Q: What chemical problem does a binder face on this response regulatory domain-containing protein from Mucilaginibacter?

A: The site is mostly helical, with leucines and isoleucines lying among polar and acidic residues. A binder has to cover the greasy side chains while leaving their neighbors with water or hydrogen-bond partners. All structures and binding outcomes here come from computation, not measurement.

Q: The binder is a nanobody, numbered sequentially along its chain, as is the target.

Target: MEPINILAIGTNTEILPVILRLLNNKPGWQATGASSLTEALAFGSDQKFDLVLIGGGIDNNETLIIKESFIGTPIAIHYGGGSGLLYAEVYQALNIMPE

Starting nanobody: EVQLQESGGGLVQAGGSLRLSCAASGSISRFNGMGWYRQAPGKQREVVAVIISSGITFYVDSVKGRFTISRDNAKNTVYLQMNSLKPEDTAVYYCNVLHGAGGGRDEWGKGTLVTVSS

A model of the two together, with the target as the first chain:
């Protein structure tokens, strides 16, 4: 069974690795981290993702660029909080049942 | 289906300027974002500049203040004005649509070579 591929985007170099570890802890999920819009656009041109997760440090204009760059891919915005909120945001964006 | 053709490359001395053009034909959607990318020999292709349907632009840090992306809807063409060119700008430049729904872009054109001599 292929993993669910998640692109997690955030500019905070202390928080992004935590987000990646949390996402990768779920069986069947595989997270790739982009610490800038430039990096996110590069990943988007090279591979497919099942979800784009937008985290801290991404402003409104950058979010609009991401939305147009990943048209057809669900987008979740992580508002902060613990791992439970993160997983809920992913489940909701993917339209799948929580574990 | 969309067809994109890059042009405007050439040899230019450092400090010089070039304007690249990306002419679109077929079923191009100007509502989707467009981008300029570049690839130097032996390196990965990188984004240079983006313009989305609303007119919002993005530039990689190394070209900010020097490069300008623009769109002429009447001519169905996207431009990259490159000023204050540096040897590190030497690359094959490509244009493409931004959206990669479900993955990467389908096709890349031949590009247009920009060579900046010192």
């Amino acid at each position: 069974m292929e993993p669910i591929n998640i692109l997690a985007i955030g500019t905070n170099t202390e928080i992004l690795p935590v987000i990646l570890r949390l996402l990768n802890n779920k069986p069947g999920w595989q997270a790739t981290g982009a610490s800038s819009l430039t990096e996110a656009l590069a990943f988007g041109s090279d591979q497919k993702f099942d979800l784009v997760l937008i985290g801290g440090g991404i402003d409104n204009n950058e979010t609009l660029i991401i939305k147009e760059s990943f048209i057809g891919t669900p987008i979740a915005i992580h508002y902060g909080g613990g791992s439970g909120l993160l997983y809920a945001e992913v489940y909701q964006a993917l339209n799948i049942m929580p574990e | 289906e969309v067809q994109l053709q890059e042009s405007g490359g050439g040899l230019v001395q450092a400090g010089g300027s070039l304007r690249l053009s990306c002419a679109a034909s077929g079923s191009i959607s100007r509502f989707n974002g467009m981008g300029w990318y570049r690839q130097a020999p032996g390196k990965q292709r990188e984004v240079v500049a983006v313009i989305i349907s609303s007119g919002i632009t993005f530039y990689v840090d190394s070209v900010k203040g020097r490069f300008t992306i623009s769109r002429d809807n009447a001519k169905n063409t996207v431009y990259l004005q490159m000023n204050s060119l540096k040897p590190e700008d030497t690359a094959v430049y490509y244009c493409n649509v931004l959206h990669g729904a479900g993955g990467g872009r389908d096709e890349w054109g031949k590009g247009t070579l920009v060579t900046v001599s010192s």

How do they meet?

A: The binder's Ile52, Ile56 and Phe58 in CDR2, with framework Val47, cover a patch including target Leu37, Leu41, Leu64 and Ile65. Binder Gly33 and Ser53 hydrogen-bond to target Glu68, while CDR3 lies against target Ser69 and Ile71. Each round mutates the parent, the best design so far.

Q: What do I52V and I56N in CDR2 do?

A: The predicted effect is strongly negative. Both isoleucines rest on target Leu64 and Ile65 in the parent, and the variant has no reliable pose. A shorter side chain and a polar one probably cover this patch poorly, though their effects cannot be separated.

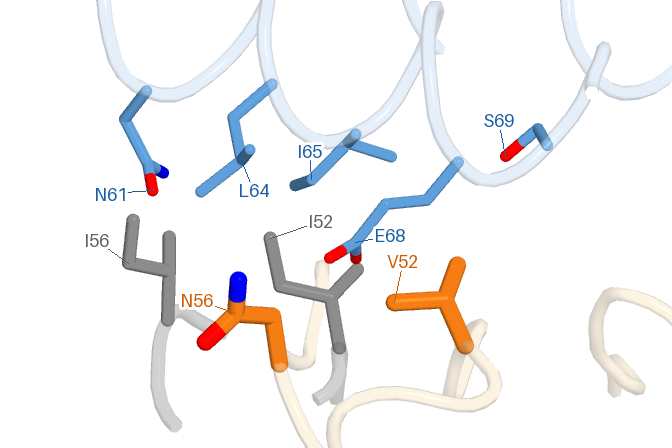
I52V and I56N near target Asn61, Leu64, Ile65 and Glu68, with old side chains gray, new ones orange and target residues blue. Only one of the repeated predictions is pictured each time, with dashes for its possible hydrogen bonds; the text follows the consensus of the predictions, so the two can differ.

Q: And I52L with F58D, in the same loop?

A: The pair scores far below the parent and cannot be placed confidently. Phe58 covers target Leu37, Thr38, Leu41 and Ile65, where a charged aspartate would be costly to bury. The altered branching at binder position 52 may also contribute.

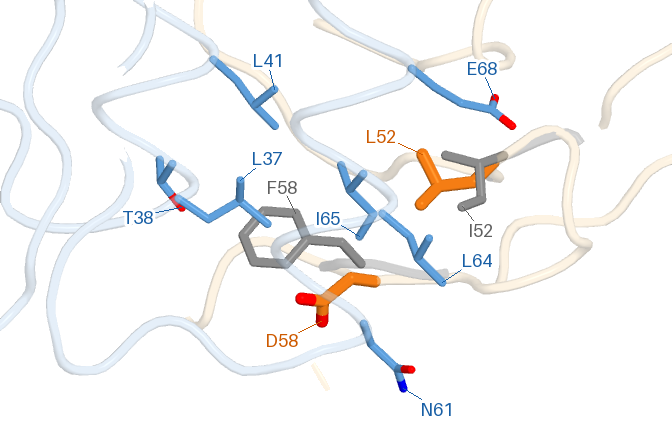
F58D and I52L near target Leu37, Leu41, Leu64 and Ile65.

Q: What about G102F in CDR3?

A: It scores about level with the parent, which stays. Gly102 only grazes target Lys48 and Thr73, and the phenylalanine finds no lasting partner.

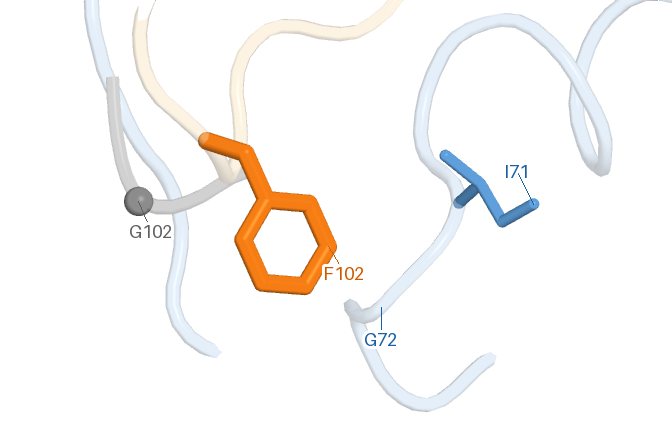
G102F near target Ile71 and Gly72.

Q: How does V50K in CDR2 fare?

A: It is heavily disfavored by the calculation, with no dependable pose. Val50 only brushes target Leu41 and Ile65, but a long, charged lysine probably has neither room nor a partner beside them.

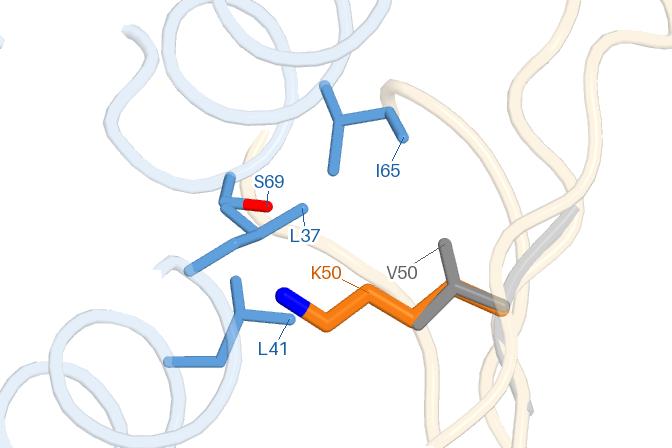
V50K near target Leu37, Leu41 and Ile65.

Q: Suppose I52L comes with H99P in CDR3?

A: The predicted effect is sharply negative, and the pose becomes uncertain. In the parent, Ile52 meets target Leu64, Ile65 and Glu68, and His99 leans on target Ile71. Leucine may fit poorly, or proline may distort CDR3; neither appears alone.

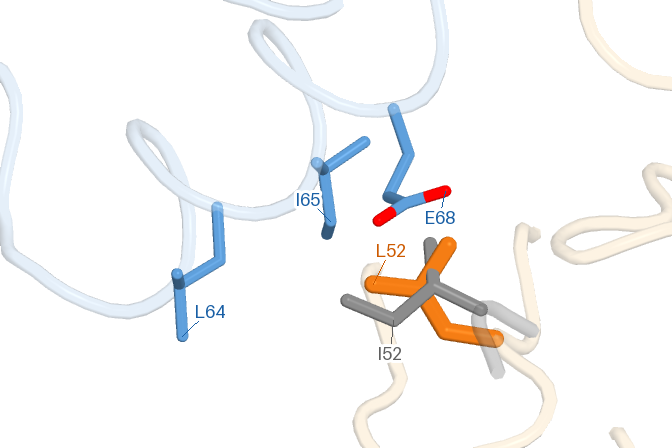
I52L near target Leu64, Ile65 and Glu68.

Q: What follows from S29A in CDR1 and H99G in CDR3?

A: This pair scores above the parent and replaces it. Binder residue 29 has no stable contact before or after. Residue 99 trades packing on target Ile71 for a backbone-to-backbone hydrogen bond with target Ser69, while binder Phe58 loses target Leu41. Glycine's flexibility may permit the new bond, though the gain belongs to the pair.

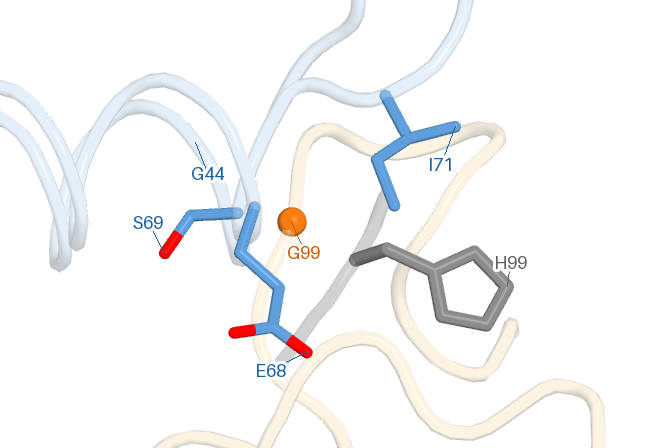
H99G near target Gly44, Glu68, Ser69 and Ile71.

Q: What does L98I in CDR3 do?

A: It scores far below the new parent. Leu98 packs against target Ser69, whereas the isoleucine variant has no convincing pose. Branching nearer the backbone may crowd the loop, even though size and greasiness are unchanged.

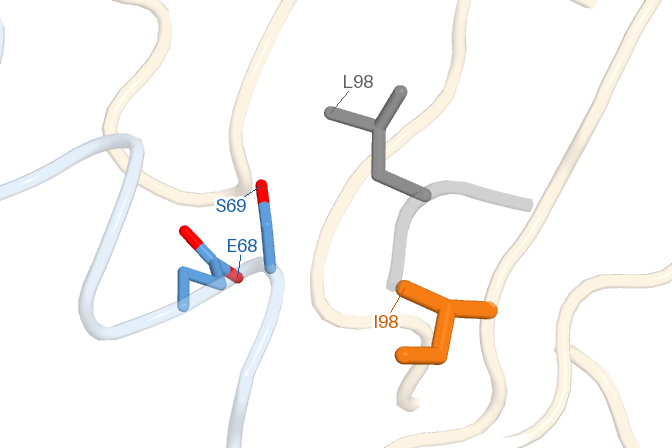
L98I near target Glu68 and Ser69.

Q: And S53D in CDR2?

A: The calculation strongly disfavors it and yields no trustworthy pose. Ser53 hydrogen-bonds to target Glu68 through both backbone and side chain. Aspartate removes the hydroxyl donor and probably repels the glutamate.

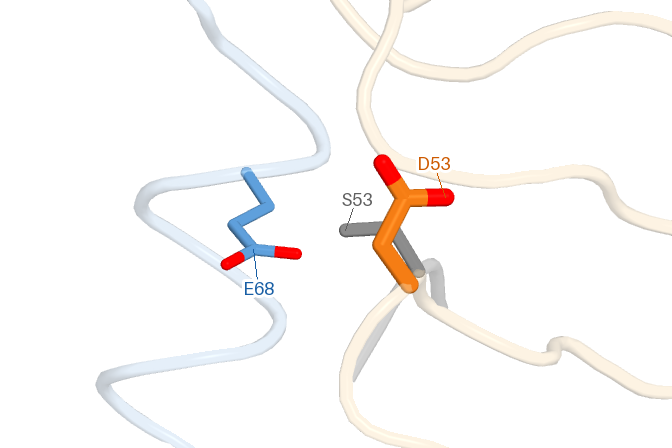
S53D near target Glu68.

Q: How about I56S in CDR2 together with L98I?

A: The predicted effect is very negative, leaving the pose unresolved. Serine would cover less of target Asn61, Leu64 and Ile65 than Ile56 does. However, L98I alone is enough for such a drop, so this says little about the serine.

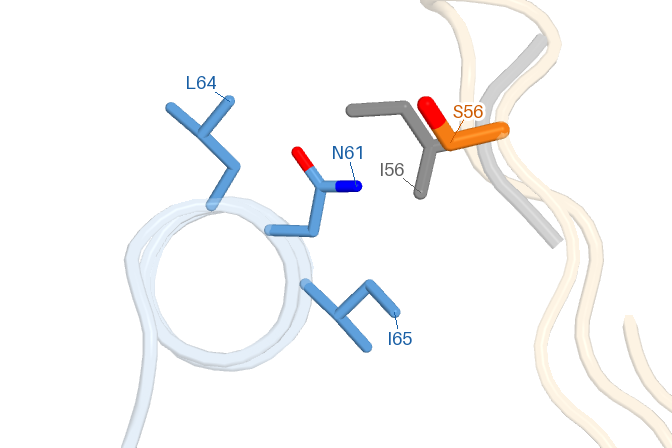
I56S near target Asn61, Leu64 and Ile65.

Q: What happens with G100T in CDR3?

A: It scores well below the parent, a large drop with no credible pose. In this parent, the Gly100 backbone hydrogen-bonds to that of target Gly44. A branched threonine may hinder the loop shape this requires.

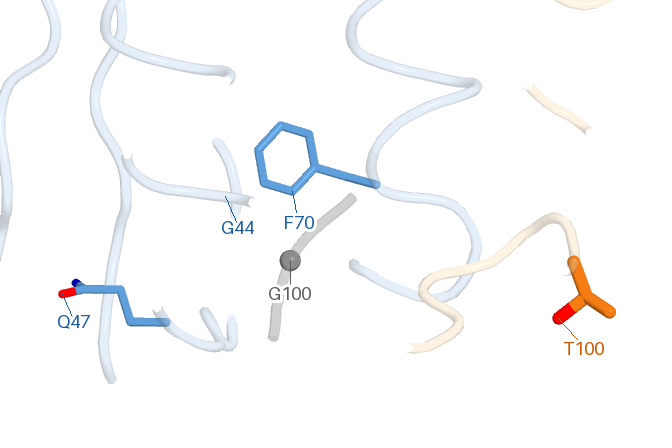
G100T near target Gly44, Gln47 and Phe70.

Q: And D106Q, further along CDR3?

A: It is favored by the calculation and becomes the parent. Asp106 has no persistent contact, but Gln106 packs on target Ser45, and binder Phe58 regains target Leu41. A longer, neutral side chain plausibly suits a surface that includes target Asp46.

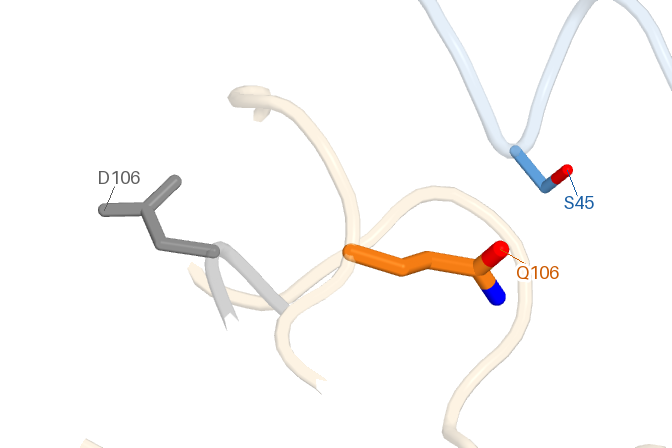
D106Q near target Ser45.

Q: What do F58W in CDR2 and R105K in CDR3 bring?

A: The predicted effect is about neutral, so neither is kept. Tryptophan retains target Leu37 and Thr38 and exchanges Leu41 for Ile65. Lysine, like the arginine before it, merely skims target Ser45 and Asp46.

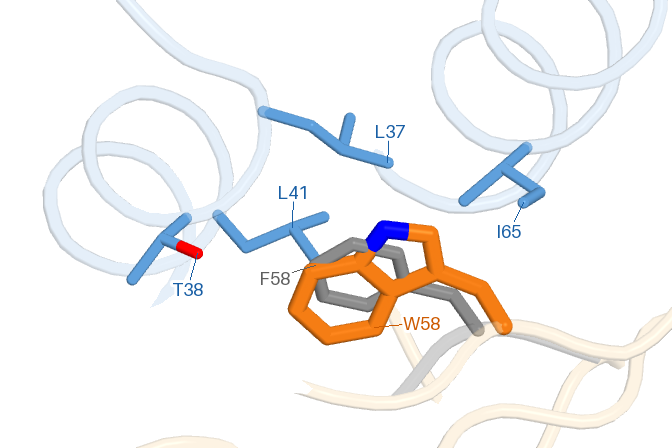
F58W near target Leu37, Thr38, Leu41 and Ile65.

Q: What if F58W comes with G100R and A101P in CDR3?

A: The predicted effect is positive, and all three carry forward. Trp58 makes the same exchange. Binder residues 100 and 101, without steady contacts in this parent, now lightly touch target Ile71. Binder Arg105 gains packing and a backbone hydrogen bond with target Asp46, and target Ile65 gains binder Val50 but loses binder Ile56. The CDR3 mutations may reshape the loop, but no single mutation can be credited.

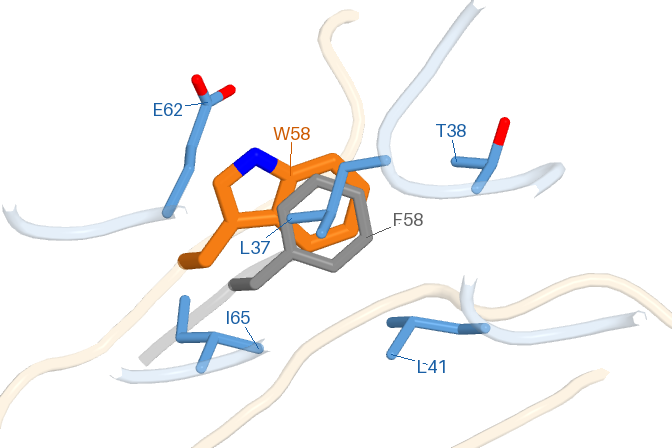
F58W near target Leu37, Thr38, Leu41, Glu62 and Ile65.

Q: How does G102W in CDR3 compare?

A: It scores below the parent. Gly102 brushes target Lys48 and Ile71, while tryptophan settles on nothing. Binder Arg105 and Gln106 lose their backbone hydrogen bonds to target Asp46 and Ser45. Since phenylalanine is neutral in an earlier parent, the cost may depend on this loop shape or on the larger ring.

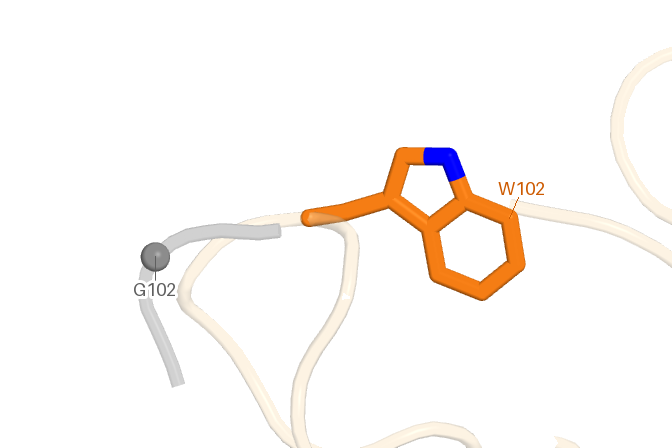
G102W, with no target residue close enough to be drawn.

Q: And G99N with Q106G, both in CDR3?

A: The calculation disfavors them by a wide margin. Asn99, like this parent's glycine, makes only glancing contact around target Glu68 to Ile71. Gly106 loses the packing and backbone bond with target Ser45, and binder Arg105 lets go of target Asp46. That detachment is a likely cause, though the asparagine may share responsibility.

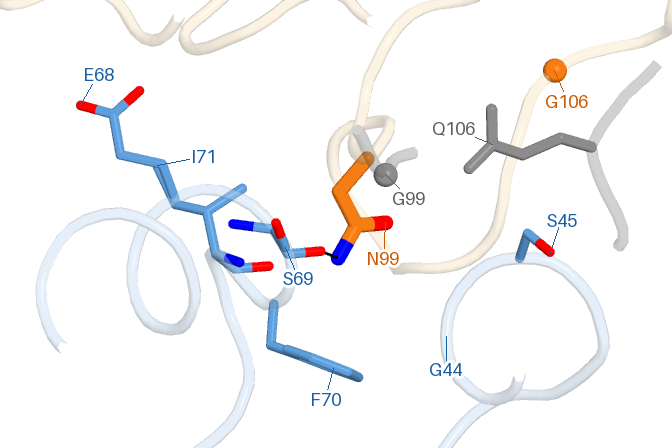
G99N and Q106G near target Ser45, Glu68, Ser69 and Ile71.

Q: What about G33R in CDR1 with V50I and S53P in CDR2?

A: They score far below the parent, and the pose shifts. Arg33 gives up glycine's backbone bond to target Glu68 to bond with and pack on target Ser69, while Ile50 still meets target Ile65. Pro53, lacking both hydroxyl and backbone NH, hardly touches Glu68. Binder Arg105 and Gln106 lose their backbone bonds, although Gln106 finds another hydrogen bond to target Ser45. Losing the hold on Glu68 probably matters, but the mutations are not separated.

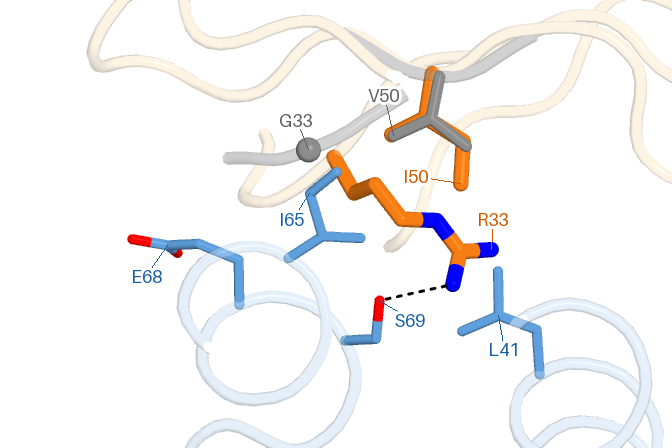
V50I and G33R near target Leu41, Ile65, Glu68 and Ser69.

Q: Which design comes out best overall?

A: The one carrying S29A, F58W, H99G, G100R, A101P and D106Q. It scores far above the start, with moderate confidence in its predicted interface.

Final nanobody: EVQLQESGGGLVQAGGSLRLSCAASGSIARFNGMGWYRQAPGKQREVVAVIISSGITWYVDSVKGRFTISRDNAKNTVYLQMNSLKPEDTAVYYCNVLGRPGGGRQEWGKGTLVTVSS

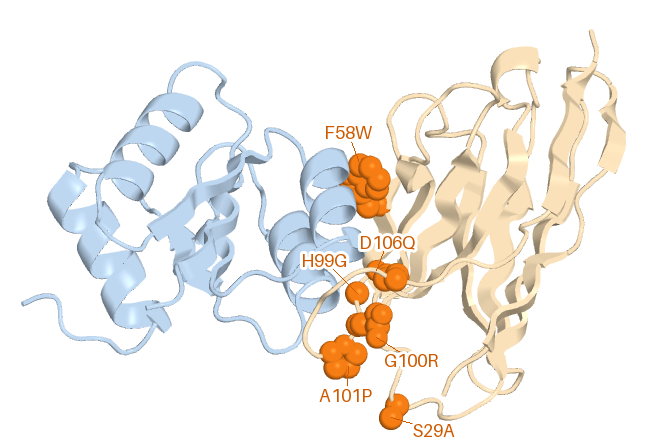
The whole final complex, with the target pale blue, the binder pale orange and side chains that differ from the start as orange spheres.

Q: What does this target want from a binder?

A: The predictions favor hydrophobic cover for target Leu37, Leu41, Leu64 and Ile65: binder Val47, Val50, Ile52 and Ile56, with phenylalanine or tryptophan at 58. They favor hydrogen-bond donors for target Glu68, supplied by binder Gly33 and Ser53. In CDR3, they favor Leu98 against target Ser69, a neutral Gln106, and backbone pairing of Arg105 and Gln106 with target Asp46 and Ser45.

They disfavor lysine at binder position 50, aspartate at 53, isoleucine at 98 and threonine at 100, and aromatic bulk at 102 brings no gain. Polar replacements at 56 or 58 and reshaping Ile52 also look unfavorable, though that evidence comes only from combined mutations.